User: The target is a methylated-DNA--protein-cysteine methyltransferase-related protein from Spirochaetales.

Target sequence: MTELTARIIEEIRAVPPGRVASYGEIARRAGNPRGARQVVRVLHSYSASCNLPWHRILGKDGKIRLPPGGGLEDQAALLSGEGIELKVSRNGEEIRVDMGRYGGITP

Starting minibinder: DAKLINKLFVAFLYFLSALRKLIKAYARGKGENKEEFRRALKEFFEKAAEFLKRSEEAAKELSPEDIIALFLFLKKRFEKYLKYLEREIRKARQ

Predicted structure:
Amino acid sequence: MTELTARIIEEIRAVPPGRVASYGEIARRAGNPRGARQVVRVLHSYSASCNLPWHRILGKDGKIRLPPGGGLEDQAALLSGEGIELKVSRNGEEIRVDMGRYGGITP
Amino acid sequence: DAKLINKLFVAFLYFLSALRKLIKAYARGKGENKEEFRRALKEFFEKAAEFLKRSEEAAKELSPEDIIALFLFLKKRFEKYLKYLEREIRKARQ
């Protein structure tokens, strides 16, 4: 495991229950502000083995991008269970988190 | 009303999450990891009961038109869920 990967893991772990962070925010805090794609790769590679709060990491727009039946419901349920309000579009196609309201590492 | 519909939708999401976990636990273990499967089954029934409860509450408050619209919305979500899940099961079997 590289030093950068370890820093990304630590920043992901630092997001407390009831809060969220963008991939870019995690990358910036880990010292690689252009590394949002690496954060995605770390989540894919290490979430299970390191028991990471992967559900708290979203894109800047707050949209849950996991597919229906492929994790969307899991992420949405975990976030809702932590008290995060989900915003559902009128046609039901998109589920979003208000990143301004729930964003950041500190409450 | 919007609060009631949101509670029902959240219960639906929990139900779908539990169903996915149950199906994956079955596919992964084929009965060999009985404790994982039993935990997933228990969770599935708990979430199904909560969804039914929220559906009952909605039925008391919503007009027939609103109930139909809600059901069509849930049905559309469930169809997308099943399509992806079927693909994942097929891929896992290869």

All structures and binding outcomes here are predictions from modeled target–binder complexes, not measurements.

What do the binder mutations A2D, Y14R, Y81F and Y84W do together?

Reply: They are predicted to be helpful. On binder helix 1, Asp2 gains a salt bridge to target Arg90. Arg14 still rests against target Ala77, but trades the tyrosine's backbone hydrogen bonds to Ala77 and Gly81 for a bond to Ser80. Nearby, binder Asn6 now bonds to the backbone of target Leu86 and Val88, and binder Val10 meets that leucine.

On helix 3, Phe81 loses steady contact in this model, while Trp84 covers less of the target's Pro67–Gly70 loop but bonds to the Gly69 backbone. No single mutation can take the credit, and all carry forward as the running best.

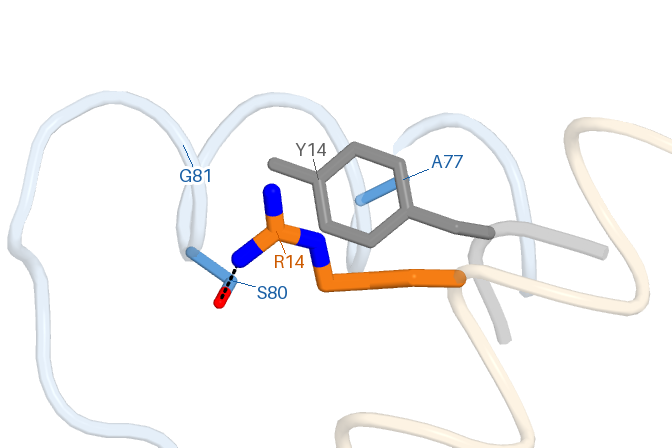
Y14R beside target Ala77, Ser80 and Gly81, with the old side chain gray, the new one orange and target residues blue. Only one of the repeated predictions is pictured each time, with dashes for its possible hydrogen bonds; some don't hold up in repeat predictions, and the text doesn't count them.

User: What about D2E, N6T, V10A and K80Q?

Reply: This candidate is predicted to be severely damaging and is dropped. It cannot be placed reliably on the target, so its contacts are unknown. Threonine and alanine may be too short to reach the target's Leu86–Val88 stretch as Asn6 and Val10 do, though the partners of target Arg90 and Pro68 change too.

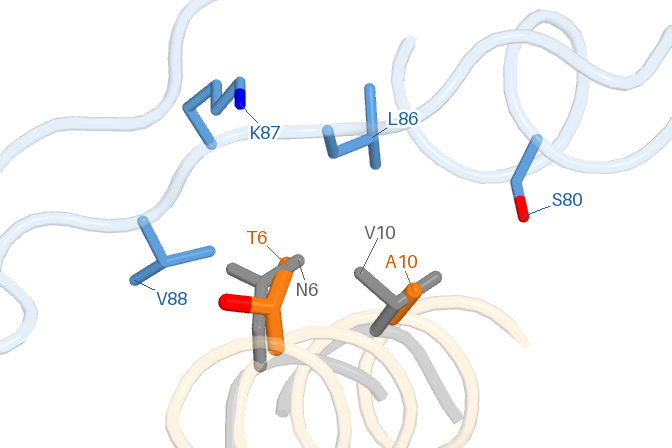
N6T and V10A with target Ser80, Leu86, Lys87 and Val88.

User: How do V10S, L13V, F73W and R77F fare?

Reply: The combination is computed to be unfavorable, so the running best stands. Binder Ser10 gives up the packing against target Leu86, and the shorter Val13 leaves target Ile95. Trp73 keeps the phenylalanine's partners, while Phe77 settles against target Pro68, Leu72 and Ile95. That new packing apparently cannot offset the losses on helix 1, which include Asp2's salt bridge.

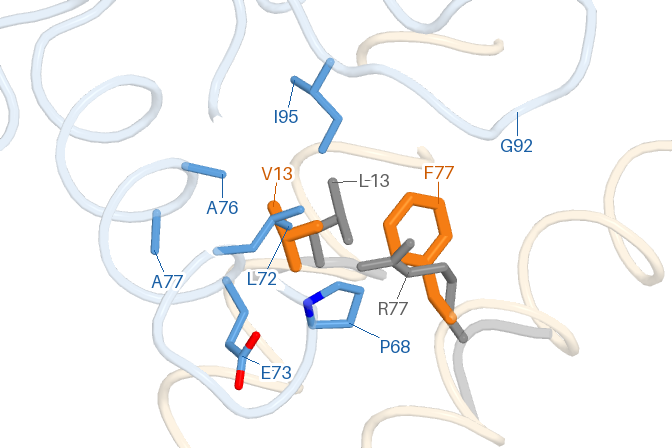
R77F and L13V among target residues including Pro68, Leu72, Ala76 and Ile95.

User: And R14Y alone?

Reply: Restoring the tyrosine is predicted to destabilize the complex. Binder Arg14 lies against target Ala77 and hydrogen-bonds to Ser80, whereas this candidate has no dependable binding pose. The flexible, polar arginine seems to suit this part of the target helix better in the current design, and it stays.

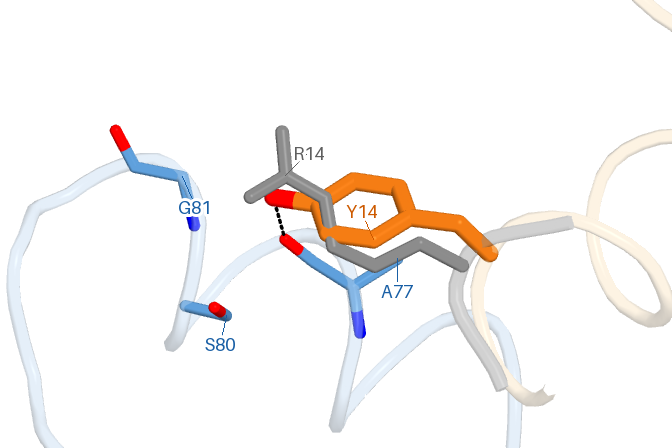
R14Y near target Ala77, Ser80 and Gly81.

User: What does F73A do?

Reply: It is predicted to be advantageous and joins the running best. On helix 3, Phe73 leans on target Val88 and Gly92, while alanine only grazes Asn91. However, binder Phe9 now reaches target Gly92, binder Arg20 bonds to the target's Gly69 backbone, and binder Lys80 pairs with target Glu93. Removing the ring may let the rest of the interface seat better.

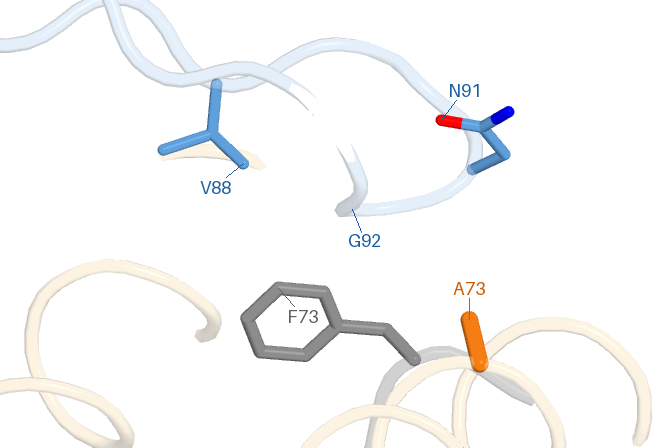
F73A facing target Val88, Asn91 and Gly92.

User: What happens with D2Y, R20W, R77T and E88S?

Reply: These are predicted to be very harmful and are discarded. No trustworthy pose emerges. The mutations remove the charges that pair binder Asp2 with target Arg90 and binder Arg20 with target Asp74, along with the Arg77 side chain that bonds to the target's Gly92 backbone. Those losses plausibly matter more than that of binder Glu88, which only skims the target.

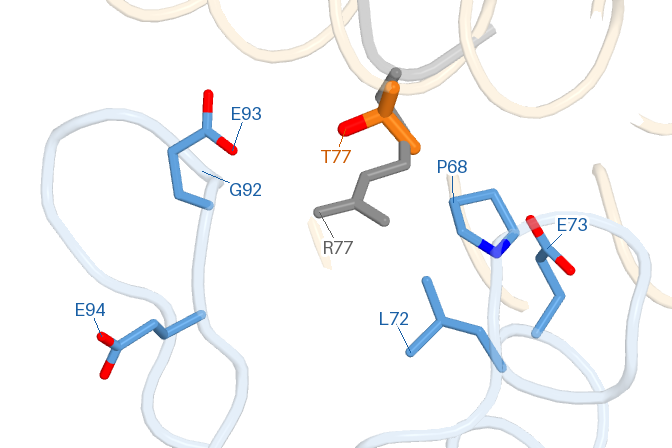
R77T with nearby target residues including Pro68, Leu72, Gly92 and Glu93.

User: How about K24F, A69E and F71L?

Reply: Together they are predicted to stabilize the complex, giving a new running best. Binder Ala69 on helix 3 has no stable contact, but glutamate there forms a salt bridge with target Arg90. Positions 24 and 71 have no lasting contact before or after. The charge pair is the visible explanation, although it is not tested alone.

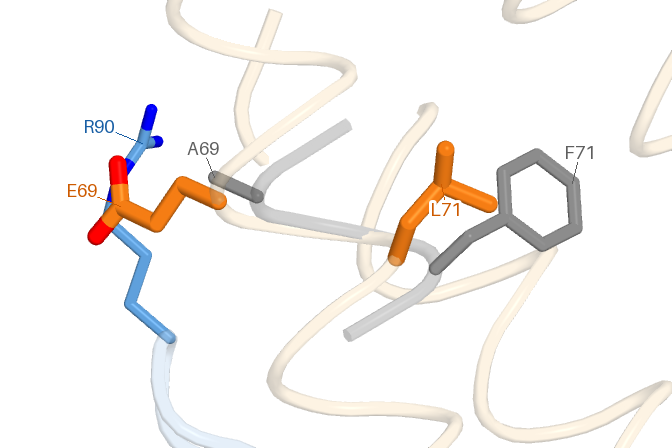
A69E and F71L shown with target Arg90.

User: What comes of K80V with F81L?

Reply: The pair is predicted to be harmful and is not kept. Val80 still touches target Pro68 but cannot replace the lysine's salt bridge to Glu93. Binder Phe81, which in the running best lies against target Gly69 and Glu73, loses that contact as leucine. Binder Arg20 and Trp84 also lose contacts with the target's Pro67–Gly69 stretch, suggesting that this end of the interface loosens.

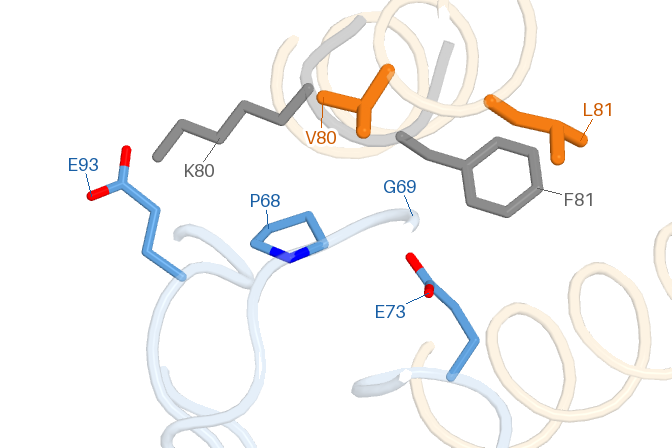
K80V and F81L beside target Pro68, Gly69, Glu73 and Glu93.

User: And V10L with L13I?

Reply: This candidate is computed to be unfavorable, so Val10 and Leu13 remain. Leu10 keeps target Leu86 and adds Val88, while Ile13 keeps target Ile95 and exchanges Ala76 for Glu73. The contacts do not clearly explain the result; side-chain shape may matter here as well as hydrophobicity.

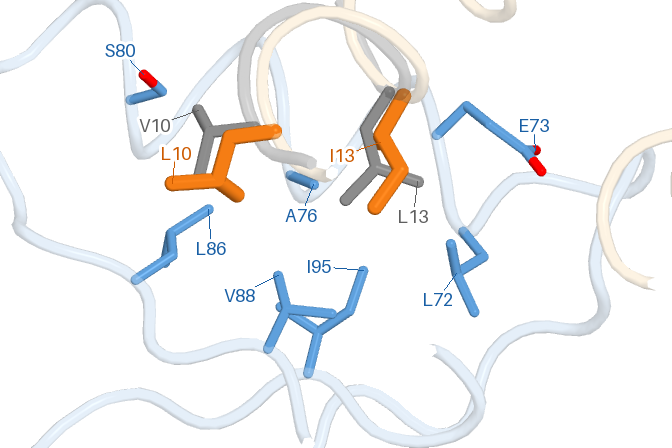
L13I and V10L among target residues including Glu73, Ala76, Leu86, Val88 and Ile95.

User: What is the effect of N6I, S17N and E69W?

Reply: They are predicted to destabilize the complex greatly and are left behind. The binder's placement becomes uncertain. Isoleucine cannot make Asn6's side-chain hydrogen bonds to the target backbone, tryptophan lacks Glu69's charge for target Arg90, and asparagine may fit poorly where Ser17 bonds to target Asp74. Any of these could contribute.

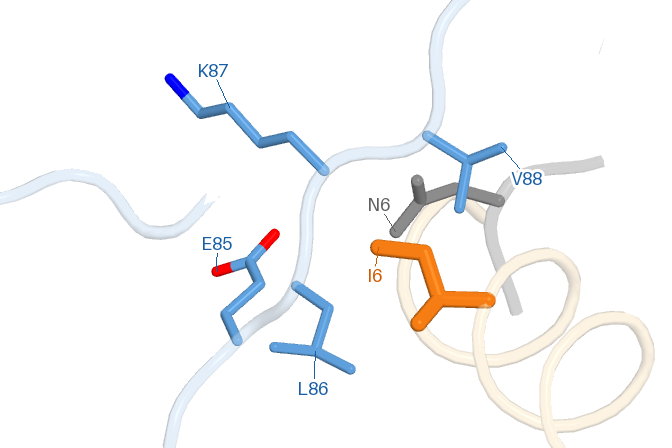
N6I alongside target Glu85, Leu86, Lys87 and Val88.

User: What about D66W?

Reply: It is predicted to be damaging, and Asp66 stays. This helix 3 aspartate forms a salt bridge with target Arg90. Tryptophan merely lies against the arginine, and binder Glu69 loses its bridge as well. Arg90 appears to prefer an acidic partner here to an aromatic one.

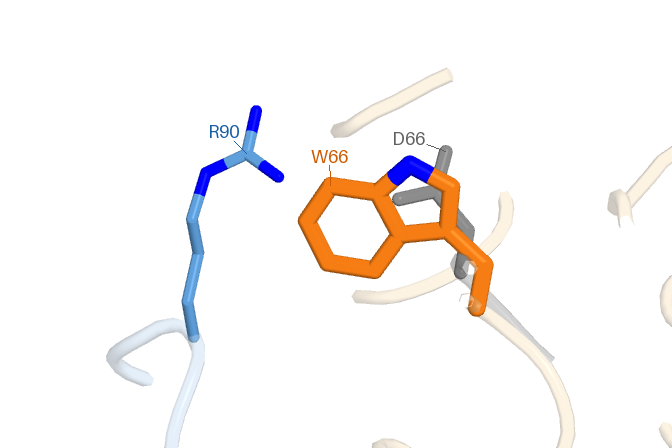
D66W next to target Arg90.

User: How do F12N and R20K turn out?

Reply: They are computed to be favorable, and both enter the running best. On helix 1, Lys20 preserves the arginine's salt bridge to target Asp74 and hydrogen bond to the Gly69 backbone. Position 12 has no steady contact either way, and binder Arg77 loses a bond to the target's Glu93 backbone. The contacts leave the gain unexplained.

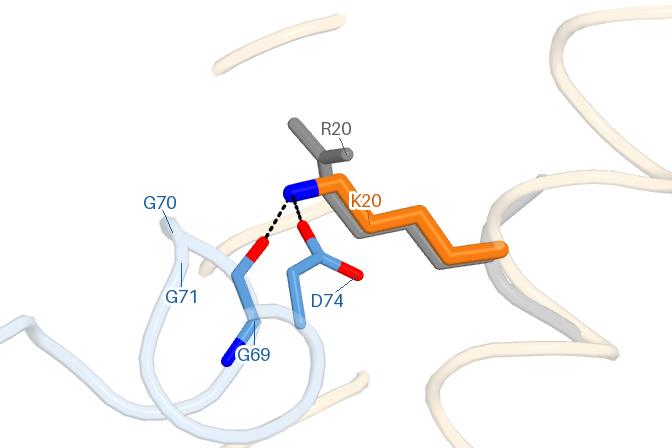
R20K with target Gly69, Gly70, Gly71 and Asp74.

User: And I5V?

Reply: The mutation is predicted to be harmless, with essentially no change, and is not adopted. Binder Ile5 only brushes target Arg90. With valine, both that touch and binder Phe9's packing on Arg90 disappear, so they seem to contribute little.

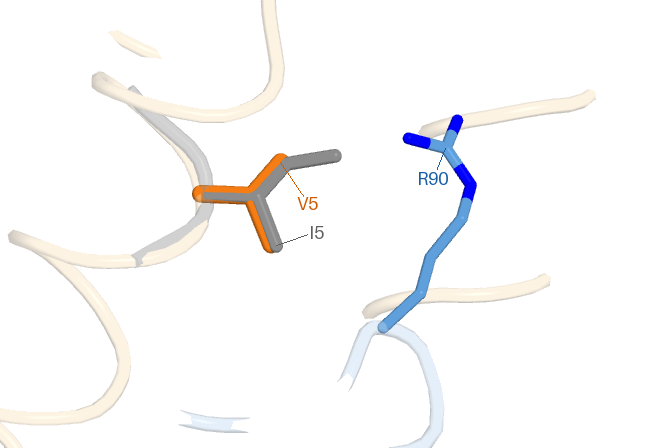
I5V near target Arg90.

User: What do L13K, R77N and F81I do?

Reply: This set is computed to be strongly unfavorable, leaving the running best in place. Without a reliable pose, the reasons are tentative. Lysine would put a charge where binder Leu13 meets the nonpolar target residues Ala76 and Ile95. The shorter Asn77 may miss the target's Gly92 backbone, and Ile81 lacks the ring that covers target Gly69 and Glu73.

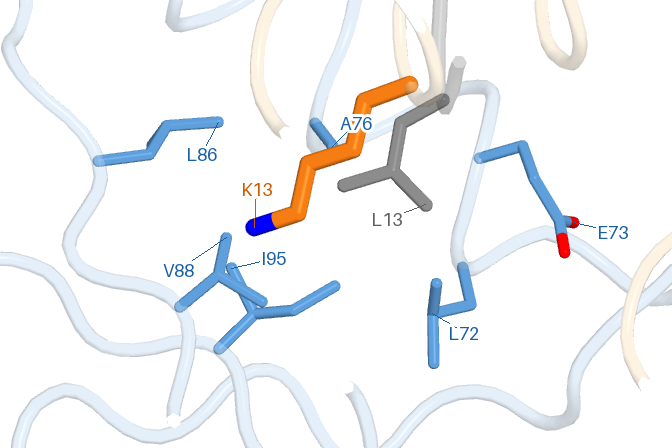
L13K laid onto the earlier design's pose, with target residues including Ala76, Leu86, Val88 and Ile95.

User: What about K21R and L85I?

Reply: The pair is predicted to be helpful and is carried forward. Neither original residue holds a steady contact. Now Arg21 on helix 1 just reaches target Asp74 and Ile85 on helix 3 grazes target Gly69, while binder Trp84 loses target Pro68. Such marginal contacts do not account for the improvement.

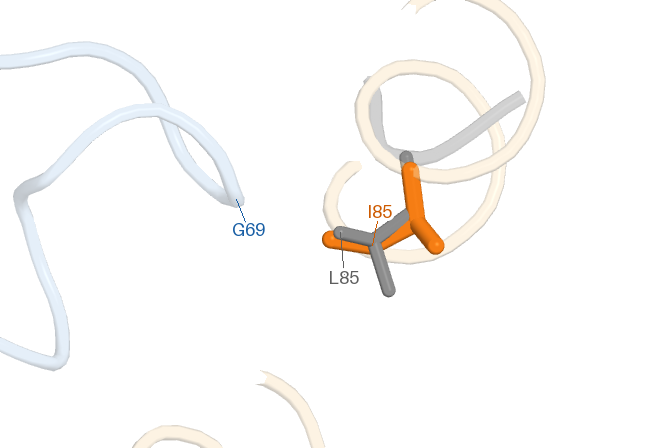
L85I beside target Gly69.

User: How does the candidate with L16F and S17D fare?

Reply: It is predicted to be highly damaging and is rejected. Phe16 rests on target Glu73 as the leucine does. Asp17, however, replaces the serine's hydrogen bond to target Asp74 with a negative charge close to that same acid. Repulsion is the likely cause, although the mutations are not separated.

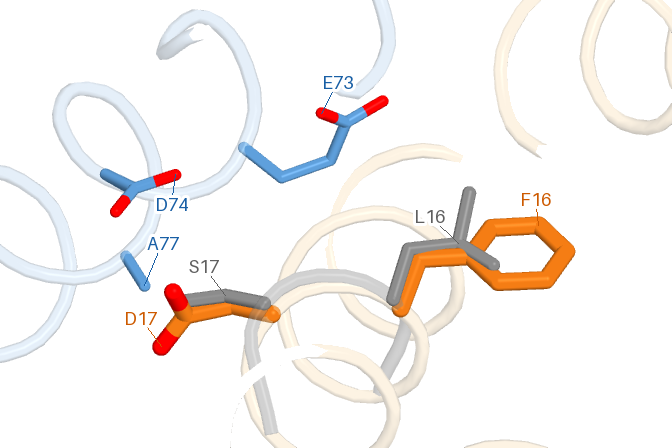
S17D and L16F facing target Glu73, Asp74 and Ala77.

User: And K53A?

Reply: It is predicted to be tolerated, with no appreciable change, so the running best keeps Lys53. This position lies on binder helix 2, where neither lysine nor alanine engages the target.

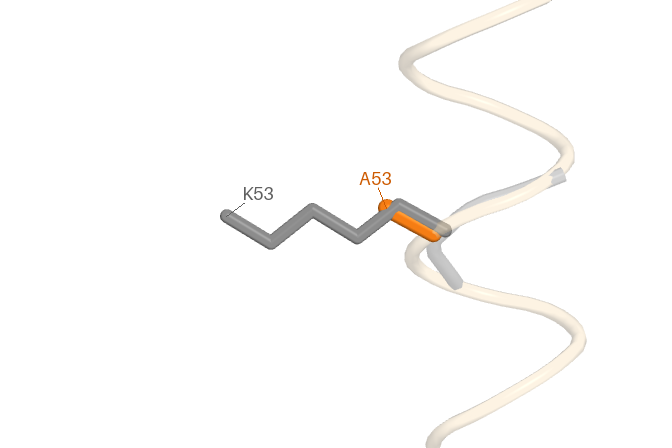
K53A, with no target residue close enough to draw.

User: Which design is best overall, and what does this target want?

Reply: The best is the running best after K21R and L85I, which is predicted to be far more favorable than the start and has a confidently modeled interface. It carries A2D, F12N, Y14R, R20K, K21R, K24F, A69E, F71L, F73A, Y81F, Y84W and L85I.

Final sequence: DDKLINKLFVANLRFLSALKRLIFAYARGKGENKEEFRRALKEFFEKAAEFLKRSEEAAKELSPEDIIELLLALKKRFEKFLKWIEREIRKARQ

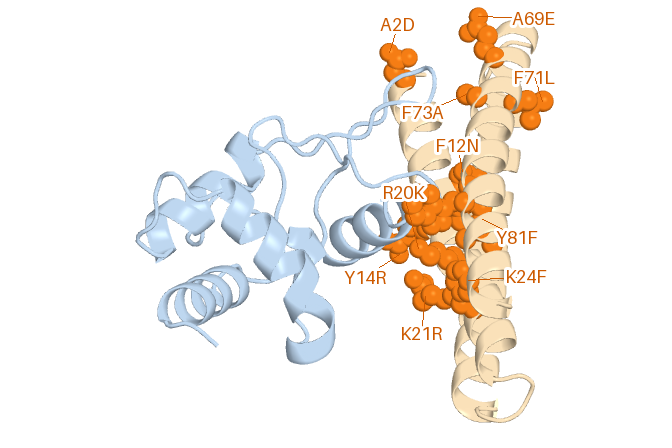
The final complex, with the target pale blue, the binder pale orange and side chains that differ from the start as orange spheres.

On binder helix 1, the predictions favor a nonpolar center: Phe9 against the target's Val88–Gly92 loop, Val10 on target Leu86, and Leu13 on target Ala76 and Ile95. Around it they favor hydrogen-bond donors: Asn6 for the target's Leu86 and Val88 backbone, Arg14 for target Ser80, and a small, neutral Ser17 plus a positive residue at 20 for target Asp74.

On helix 3, they favor a small residue at 73, Arg77 for the target's Gly92 backbone, lysines at 76 and 80 near target Glu93 and Pro68, and aromatic rings at 81 and 84 around target Gly69. Acidic partners suit target Arg90, a role that binder Asp2 and Asp66 fill in the final model.

The predictions argue against tyrosine at binder position 14, tryptophan at 66 and a bulky ring at 73. With less certainty, because those mutations come in groups, they also disfavor an acid at 17, reshaping or adding polarity at 10 and 13, an aliphatic residue at 81, and giving up the polar contacts of 6, 20 and 77.